# An antibody Fv meets a HicB antitoxin

How does an antibody cover a greasy patch bordered by acids? On this archaeal type II toxin-antitoxin system HicB family antitoxin, hydrophobic side chains lie beside carboxylates and backbone groups that need polar partners when buried. Every structure and outcome here is computed, not measured.

Target: MVRCIYAYTVEKLYDNYIVYFPDVNGCEAIIPSKFDILGVASTILGDHLSYLLKSNTQIPNPKYKPRPKTLDNIVDITFD

Starting Fv: VH: QVQLQQSGAELAKPGASVNLSCKASGYNFFTYHIHWVKQRPGQGLEWIGYILPFLDDKSYNQQFKDKATLTADKSSSTAYMQLSRLTYEDSSVYYCARLIIIREYRTAVLDVWGTGTTVTVSS VL: DVLMTQIPLSLPVSLGDQASISCRSSQNLVDSDGDNQLEWYLQKPGQSPKLLIYKVSIRASGVPDRFSGSGSGTDFTLKISRVEAEDLGVYYCFQGLHLPPTFGSGTKLEIK

Computed backbone of the complex, before any changes:
């Protein structure tokens, strides 16, 4: 059981958001702007970390901090 | 290496349905769009629609909304397209393609295309 | 729907020639940031389409610098400075800014 806090960035692209985890390579999504950002970020992080574990890929250490006055935020996650 | 492997050729009669598959490997399938494109023999490319698997979010070209049904299965990393009520005009090669994000340039592109599935509708 | 018209439909060349393909859109392809959103794809014989260029002029990874794109608004051009055998096939321009996304009619680059 490992507990980590990963930051994500949010960029707007037309009617979509790009949600991206700087510390987790390949953990990103482009989603319609109607979807809840934190809910999506939590889901894609959990899914991607499970994918990395199944692929025997090392789980990255969190380093990135959310940018102030942006939609950036964190996901606090526990995984095996 | 990222790959999209599509199912084999389909031969069908008018009025039938077919289910085309697109199996992803080499990346996390669940969080990226899969787009579908039709190519009639000797003709150009037509966009059919996309699915975003983890949200089950779909968008269809209006021309195909009563023809194509897009689904995805996380456990097999496979996207599906069902074509219904087939006619001779549905005889084509069908491609799936992955949409990736190029954040540096604030855009998204179809960077990897599947191998294509030929559907032939004949009586 | 945005109509994408390519000229010529067929472009016979000799190896080493320069080639130029035109794409015209029925609507402006400028996004809200002021950037033009146009892509070029190559489909070699018997293969799936492959991305060559995005945002008018940016080459995809692994695409040789003999390929260049230019244009703005509704008029765009793909140039190949010295055609090689591996460049033969059908070139499509593409826009994904306006729904539905649409492809050009295609330009077949072939040997004279």
């Amino acid at each position: 059981m490992v507990r980590c806090i990963y930051a994500y960035t949010v960029e707007k692209l037309y009617d979509n958001y790009i949600v991206y985890f700087p510390d987790v390579n390949g953990c990103e999504a482009i989603i319609p702007s109607k979807f809840d950002i934190l809910g999506v970020a939590s889901t894609i992080l959990g899914d991607h970390l499970s994918y990395l574990l199944k692929s025997n890929t090392q789980i990255p250490n969190p380093k990135y901090k959310p940018r102030p006055k942006t939609l950036d935020n964190i996901v606090d996650i526990t995984f095996d | 290496q990222v790959q999209l492997q599509q199912s084999g050729a389909e031969l069908a009669k008018p009025g039938a349905s077919v289910n085309l598959s697109c199996k992803a490997s080499g990346y996390n399938f669940f969080t990226y769009h899969i787009h579908w494109v039709k190519q009639r023999p000797g003709q150009g490319l037509e966009w059919i629609g996309y699915i975003l698997p983890f949200l089950d979010d779909k968008s269809y070209n209006q021309q195909f909304k009563d023809k194509a049904t897009l689904t995805a299965d996380k456990s097999s990393s496979t996207a599906y397209m069902q074509l219904s009520r087939l006619t001779y005009e549905d005889s084509s090669v069908y491609y799936c393609a992955r949409l990736i994000i190029i954040r540096e340039y604030r855009t998204a592109v179809l960077d990897v295309w599947g191998t294509g599935t030929t559907v032939t509708v004949s009586s | 729907d945005v109509l994408m018209t390519q000229i010529p439909l067929s472009l016979p060349v000799s190896l080493g020639d320069q080639a130029s393909i035109s794409c015209r859109s029925s609507q402006n392809l400028v996004d809200s940031d002021g950037d033009n959103q146009l892509e070029w794809y190559l489909q070699k014989p018997g293969q799936s389409p492959k991305l060559l260029i995005y945002k008018v002029s940016i080459r995809a990874s692994g695409v040789p610098d003999r390929f260049s794109g230019s244009g703005s608004g509704t008029d765009f051009t793909l140039k190949i400075s010295r055609v090689e055998a591996e460049d033969l096939g059908v070139y499509y321009c593409f826009q994904g800014l306006h729904l539905p996304p649409t492809f050009g009619s295609g330009t077949k680059l072939e040997i004279k």

H: and L: mark the antibody's heavy and light chains, each numbered sequentially; unprefixed residues belong to the target. Each design modifies the reference, the best design so far.

## CDR-H2 and CDR-H1

What happens with asparagine in place of H:Leu52 and isoleucine in place of H:Leu55? Both CDR-H2 leucines touch Ile31, and H:Leu55 also reaches Phe35 and Val40.

Prediction: Computed binding goes down. H:Asn52 hydrogen-bonds to the Ile30 backbone, while H:Ile55 meets Pro32 and Phe35. Both leave Ile31, so poorer hydrophobic coverage may be responsible.

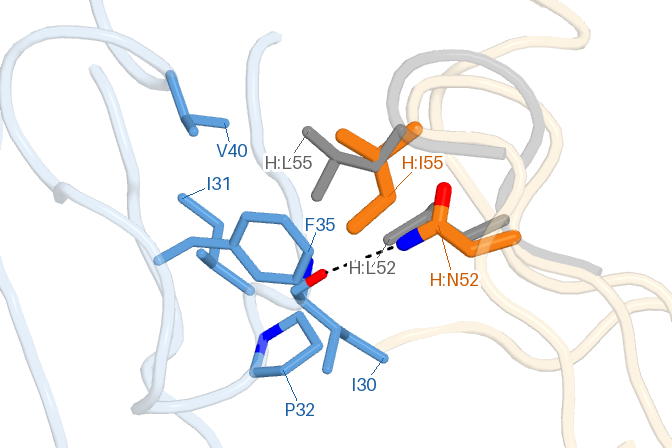
H:Asn52 and H:Ile55 near Ile30, Ile31 and Phe35, with old side chains gray, new ones orange and the target blue. Throughout, dashed lines are the polar contacts of just the one model drawn; a bond that most other predictions lack is treated as absent in the text.

How about threonine in place of H:Asn28? This CDR-H1 asparagine hydrogen-bonds to Asp47 and His48 and rests against Tyr51.

Prediction: The substitution is expected to reduce affinity. Threonine only grazes Gly26 and His48, probably lacking the amide's reach to the helix.

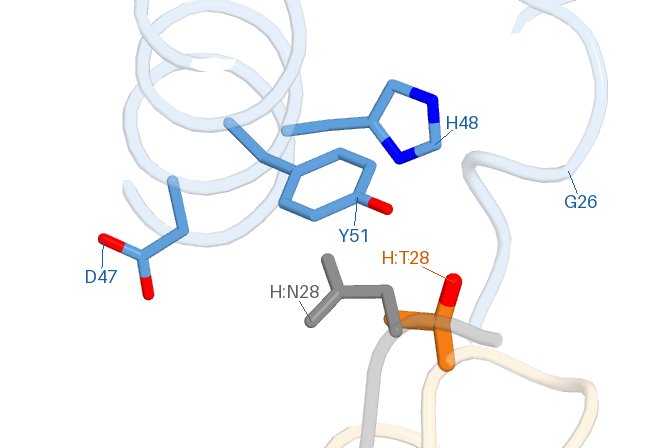
H:Thr28 with Gly26, Asp47, His48 and Tyr51.

What of phenylalanine in place of H:Tyr27, which skims Tyr51, plus lysine in place of H:Leu52, beside Ile31?

Prediction: The calculation disfavors the pair. H:Phe27 stays peripheral, H:Lys52 makes only glancing contacts, and H:Thr31 and H:Tyr32 lose their bonds to Glu28. A charge may suit this hydrophobic spot poorly.

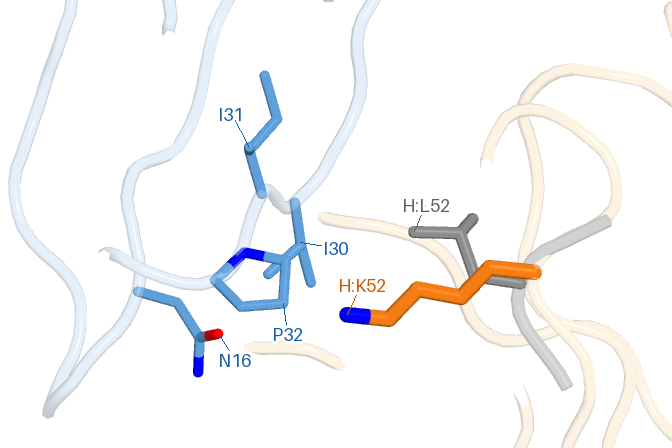
H:Lys52 with Asn16, Ile30, Ile31 and Pro32.

## Around Glu28 and Asp47

What does lysine in place of H:Arg103 do? This CDR-H3 arginine touches Ile18, hydrogen-bonds to Tyr20 and forms a salt bridge with Glu28.

Prediction: Computed binding hardly moves, and the reference stays. Lysine retains only Tyr20 packing, suggesting that the polar links contribute little.

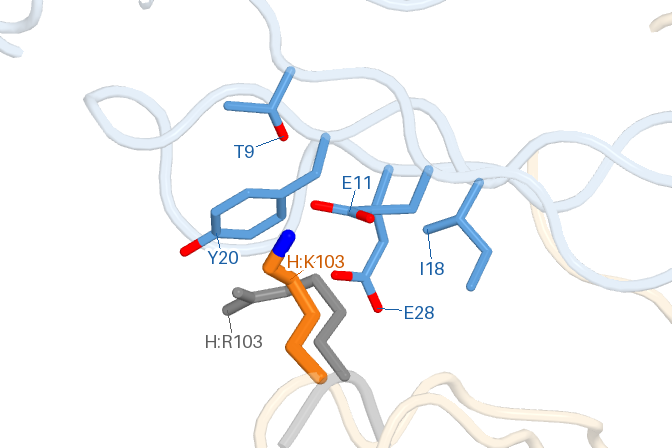
H:Lys103 with Ile18, Tyr20 and Glu28.

And leucine in place of H:Phe30, whose ring lies against Asp47?

Prediction: This is predicted to be damaging. Leucine scarcely reaches Asp47, and hydrogen bonds from H:Asn28 to Asp47 and H:His33 to Ile30 disappear, perhaps because CDR-H1 settles differently.

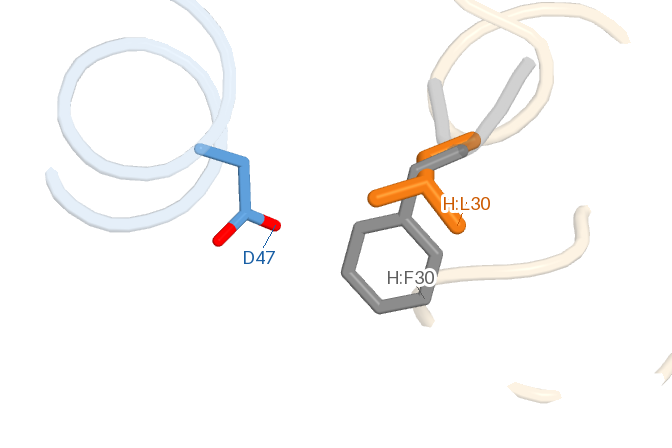
H:Leu30 beside Asp47.

What follows from proline in place of H:Tyr27, near Tyr51, and valine in place of H:Phe30, against Asp47?

Prediction: Computed binding falls sharply, and no reliable arrangement of the complex emerges. Proline might distort the loop, but there are no trustworthy contacts to explain the result.

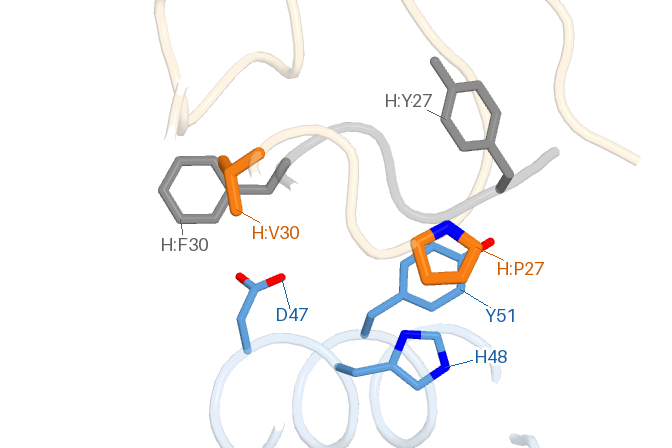
H:Pro27 and H:Val30 overlaid on the reference pose, with Asp47, His48 and Tyr51.

What about aspartate in place of H:Thr31 and phenylalanine in place of H:Tyr32? The threonine bonds to the Glu28 backbone and touches Ile44; the tyrosine bonds to Glu28 and the Gly26 backbone.

Prediction: Affinity is expected to drop. Those hydrogen bonds vanish, and H:Asp31 sits close to Asp47. Charge repulsion and the missing tyrosine hydroxyl could both contribute.

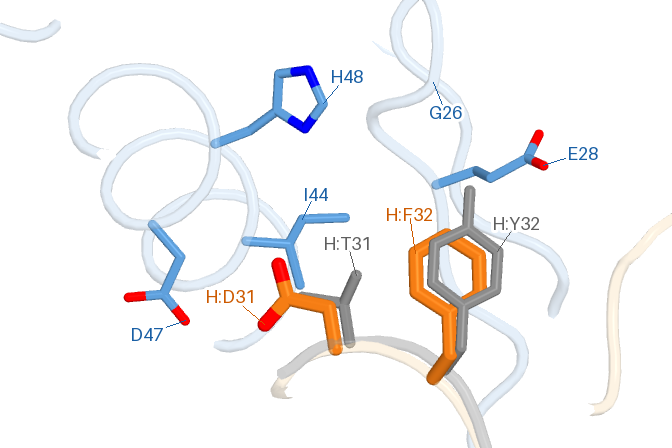
H:Asp31 and H:Phe32 with Gly26, Glu28, Ile44 and Asp47.

## CDR-H3 and the strands

How do valine in place of H:Ile102 and histidine in place of H:Arg106 fare? The isoleucine has no lasting target contact; the arginine pairs with Glu11 and bonds to the Lys12 backbone.

Prediction: The pair is predicted to be advantageous and becomes the reference. H:Val102 remains unengaged, while H:His106 hydrogen-bonds to Glu11. A compact polar partner may suit this strand, though neither substitution is tested alone.

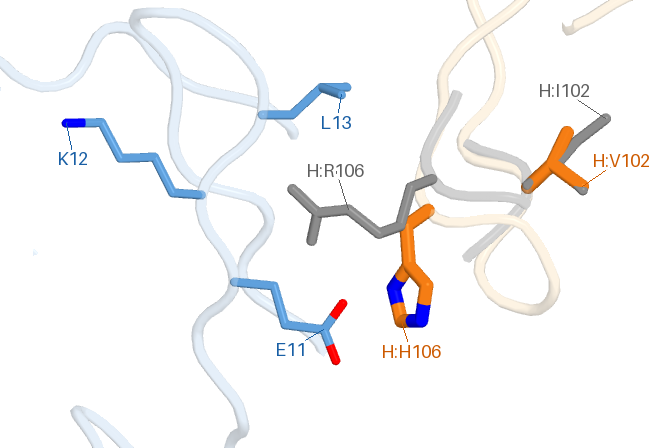
H:Val102 and H:His106 with Glu11, Lys12 and Leu13.

In this background, what comes of lysine in place of H:Arg103, which engages Tyr20 and Glu28?

Prediction: It is predicted to be tolerated, leaving the reference unchanged. Lysine keeps the salt bridge this time but loses the Tyr20 hydrogen bond, which again seems dispensable.

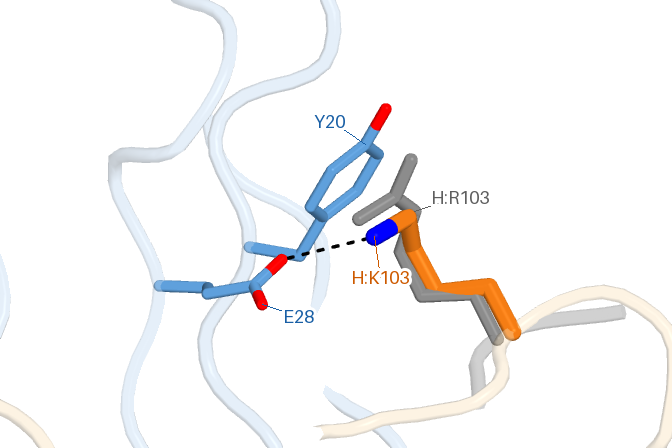
H:Lys103 with Tyr20 and Glu28.

What about arginine in place of H:Thr31, next to Glu28 and Ile44, with leucine in place of H:Ile101, which covers Ile18 and Glu28 through Ile30?

Prediction: The calculation strongly disfavors this design. H:Arg31 gains a salt bridge with Asp47, but H:Asn28 loses its hold on the helix and H:Leu101 leaves Ala29. The long arginine may crowd out its neighbor.

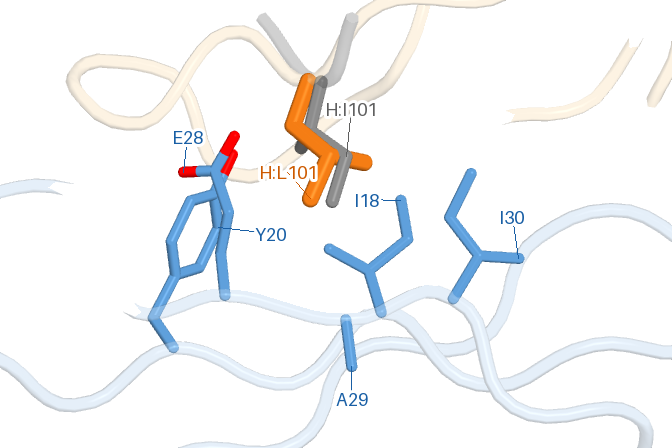
H:Leu101 with Ile18, Glu28, Ala29 and Ile30.

## The Phe35 and Tyr14 loops and their surroundings

What happens with glycine in place of H:Asp57, against Pro32 and Phe35, and isoleucine in place of L:Leu97, the CDR-L3 contact to Tyr14?

Prediction: Computed binding declines. L:Ile97 retains Tyr14, but glycine only brushes Phe35 and H:Asn28 disengages. Lost packing around Phe35 is one plausible cause.

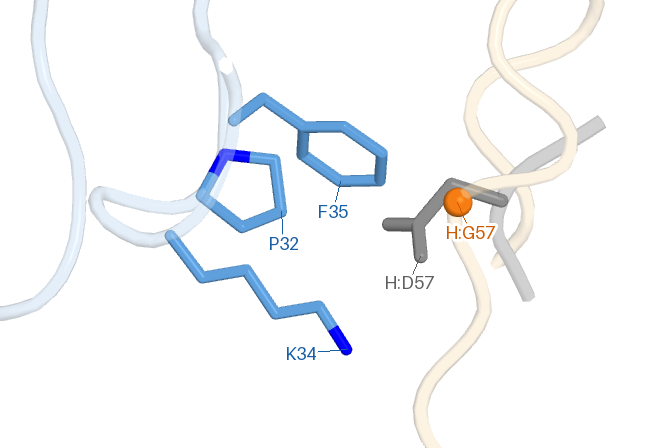
H:Gly57 with Pro32, Lys34 and Phe35.

And isoleucine in place of H:Thr31, beside Glu28 and Ile44, with glycine in place of H:Leu55, over Ile31, Phe35 and Val40?

Prediction: The combination is predicted to be severely damaging, and the binding geometry is uncertain. Glycine would leave that hydrophobic patch uncovered, a possible but unisolated cause.

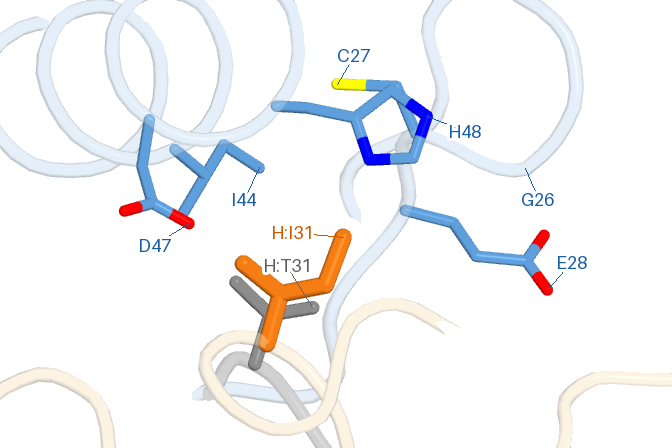
H:Ile31 with Glu28, Ile44, Asp47 and His48.

What does tryptophan in place of both H:Leu52 and L:Leu97 do? These leucines touch Ile31 and Tyr14, respectively.

Prediction: Expected affinity is about level, so the reference stands. H:Trp52 spreads over Ala29, Ile31, Pro32, Val40 and Ile44, and L:Trp97 adds Leu13. However, the pose shifts, H:Asn28 lets go and L:Asp33 approaches Glu11, possibly cancelling the extra packing.

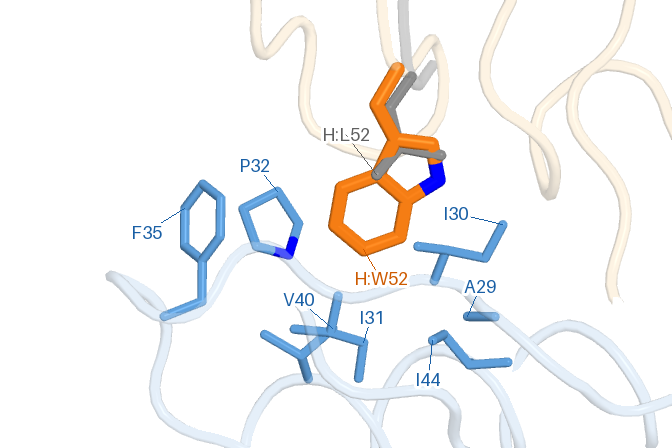
H:Trp52 with Ala29, Ile31, Pro32, Val40 and Ile44.

## From Glu28 to the helix

How about threonine in place of H:Ile100, which grazes Glu28, and glycine in place of H:Arg103, the partner of Tyr20 and Glu28?

Prediction: The calculation is indifferent, and neither is kept. Threonine remains marginal and glycine makes no stable contact. H:Tyr105 now meets Glu11 and Ile18, and H:Leu99 meets Ile30, perhaps compensating.

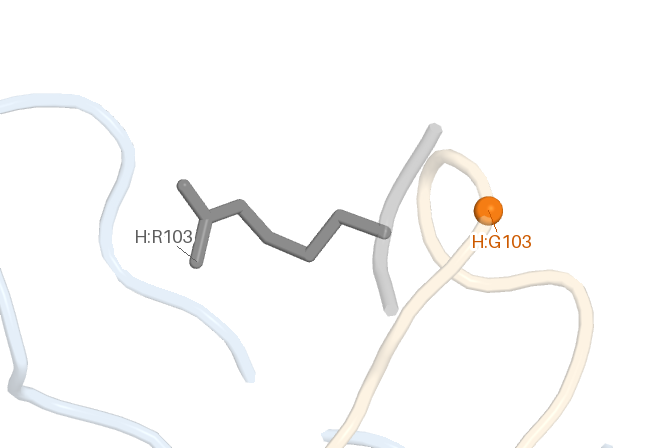
H:Gly103, with the old binder overlaid on the new pose and no target residue near enough to draw.

What comes of isoleucine in place of H:Phe54, whose ring spans Ala29, Ile31, Val40, Thr43 and Ile44?

Prediction: This substitution is expected to enhance affinity and enters the reference. H:Ile54 lies along Thr43, Ile44 and Asp47, while H:Asp57 gains a salt bridge with Lys34 and H:Leu99 reaches Ile30. The smaller side chain may let the loops seat better.

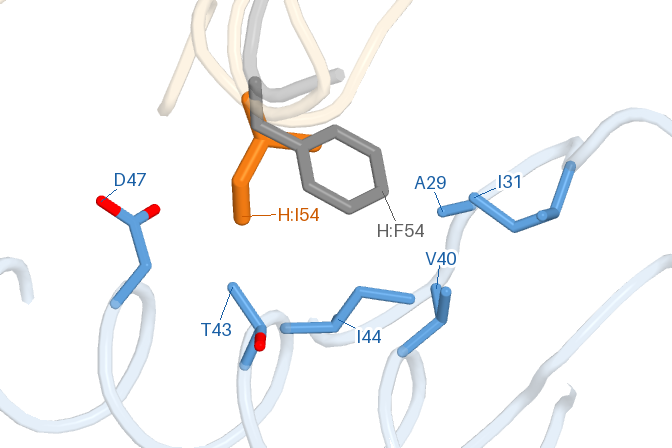
H:Ile54 with Ile31, Val40, Thr43, Ile44 and Asp47.

What of glutamine in place of H:Tyr27, near Tyr51, and leucine in place of L:Asp31, a CDR-L1 contact to Tyr14?

Prediction: Computed binding goes down steeply. H:Gln27 meets Tyr51 and L:Leu31 keeps Tyr14, but H:Asn28 loses Asp47 and Tyr51. The contacts do not explain so large a drop.

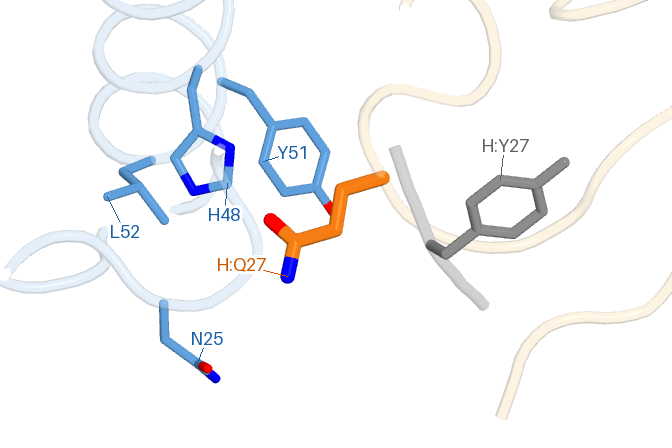
H:Gln27 with Asn25, His48, Tyr51 and Leu52.

What about serine in place of H:Phe30, against Asp47, and isoleucine in place of H:Thr31, bonded to the Glu28 backbone?

Prediction: The calculation favors the pair, which becomes the reference. H:Ser30 hardly contacts Asp47, H:Ile31 settles against His48, and framework H:Lys74 loses its salt bridge to Asp47. A small residue may make room for its bulkier neighbor, though the contacts alone do not establish why.

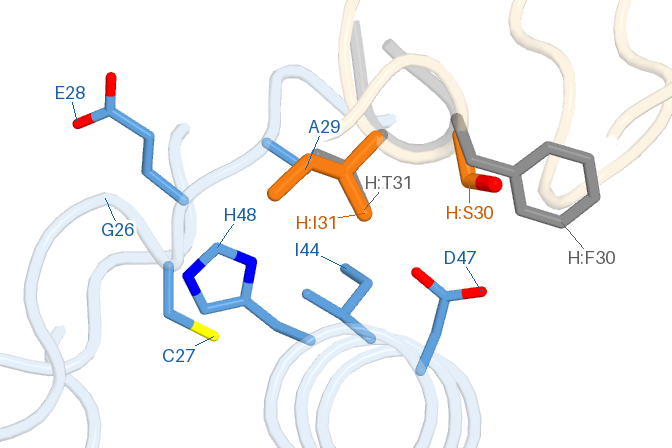
H:Ser30 and H:Ile31 with Glu28, Ile44, Asp47 and His48.

## What this surface wants

That last reference is the best overall, carrying H:Ser30, H:Ile31, H:Ile54, H:Val102 and H:His106. Its modelled interface is confident, and its predicted binding is far better than at the start.

Final Fv: VH: QVQLQQSGAELAKPGASVNLSCKASGYNFSIYHIHWVKQRPGQGLEWIGYILPILDDKSYNQQFKDKATLTADKSSSTAYMQLSRLTYEDSSVYYCARLIIVREYHTAVLDVWGTGTTVTVSS VL: DVLMTQIPLSLPVSLGDQASISCRSSQNLVDSDGDNQLEWYLQKPGQSPKLLIYKVSIRASGVPDRFSGSGSGTDFTLKISRVEAEDLGVYYCFQGLHLPPTFGSGTKLEIK

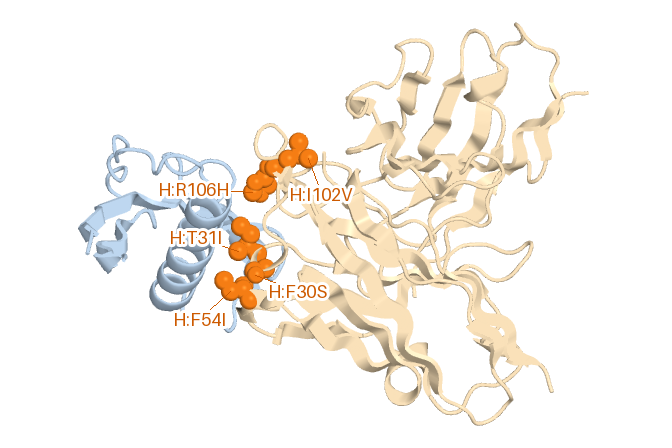
The final complex, with the target pale blue, the binder pale orange and substituted side chains as orange spheres.

The predictions favor hydrophobic coverage in the center: H:Leu55 over Ile31, Phe35 and Val40, H:Ile101 over Ile18 and Ile30, and isoleucine rather than phenylalanine at H:54 against the helix. Around it, they favor H:Asn28 bonding to Asp47 and His48, H:Tyr32 to Glu28, and H:Asp57 pairing with Lys34. L:Asp31, L:Gln37 and L:Leu97 surround Tyr14.

H:Ser30 with H:Ile31, and H:Val102 with H:His106, are supported only as pairs. H:103 is permissive, and extra salt bridges or bulk do not guarantee a computed gain. The calculation disfavors threonine at H:28 and leucine at H:30. It also argues against designs that replace H:Tyr27 or H:Leu55, put a charge at H:31, or put asparagine or lysine at H:52, although each of those is seen only alongside another substitution.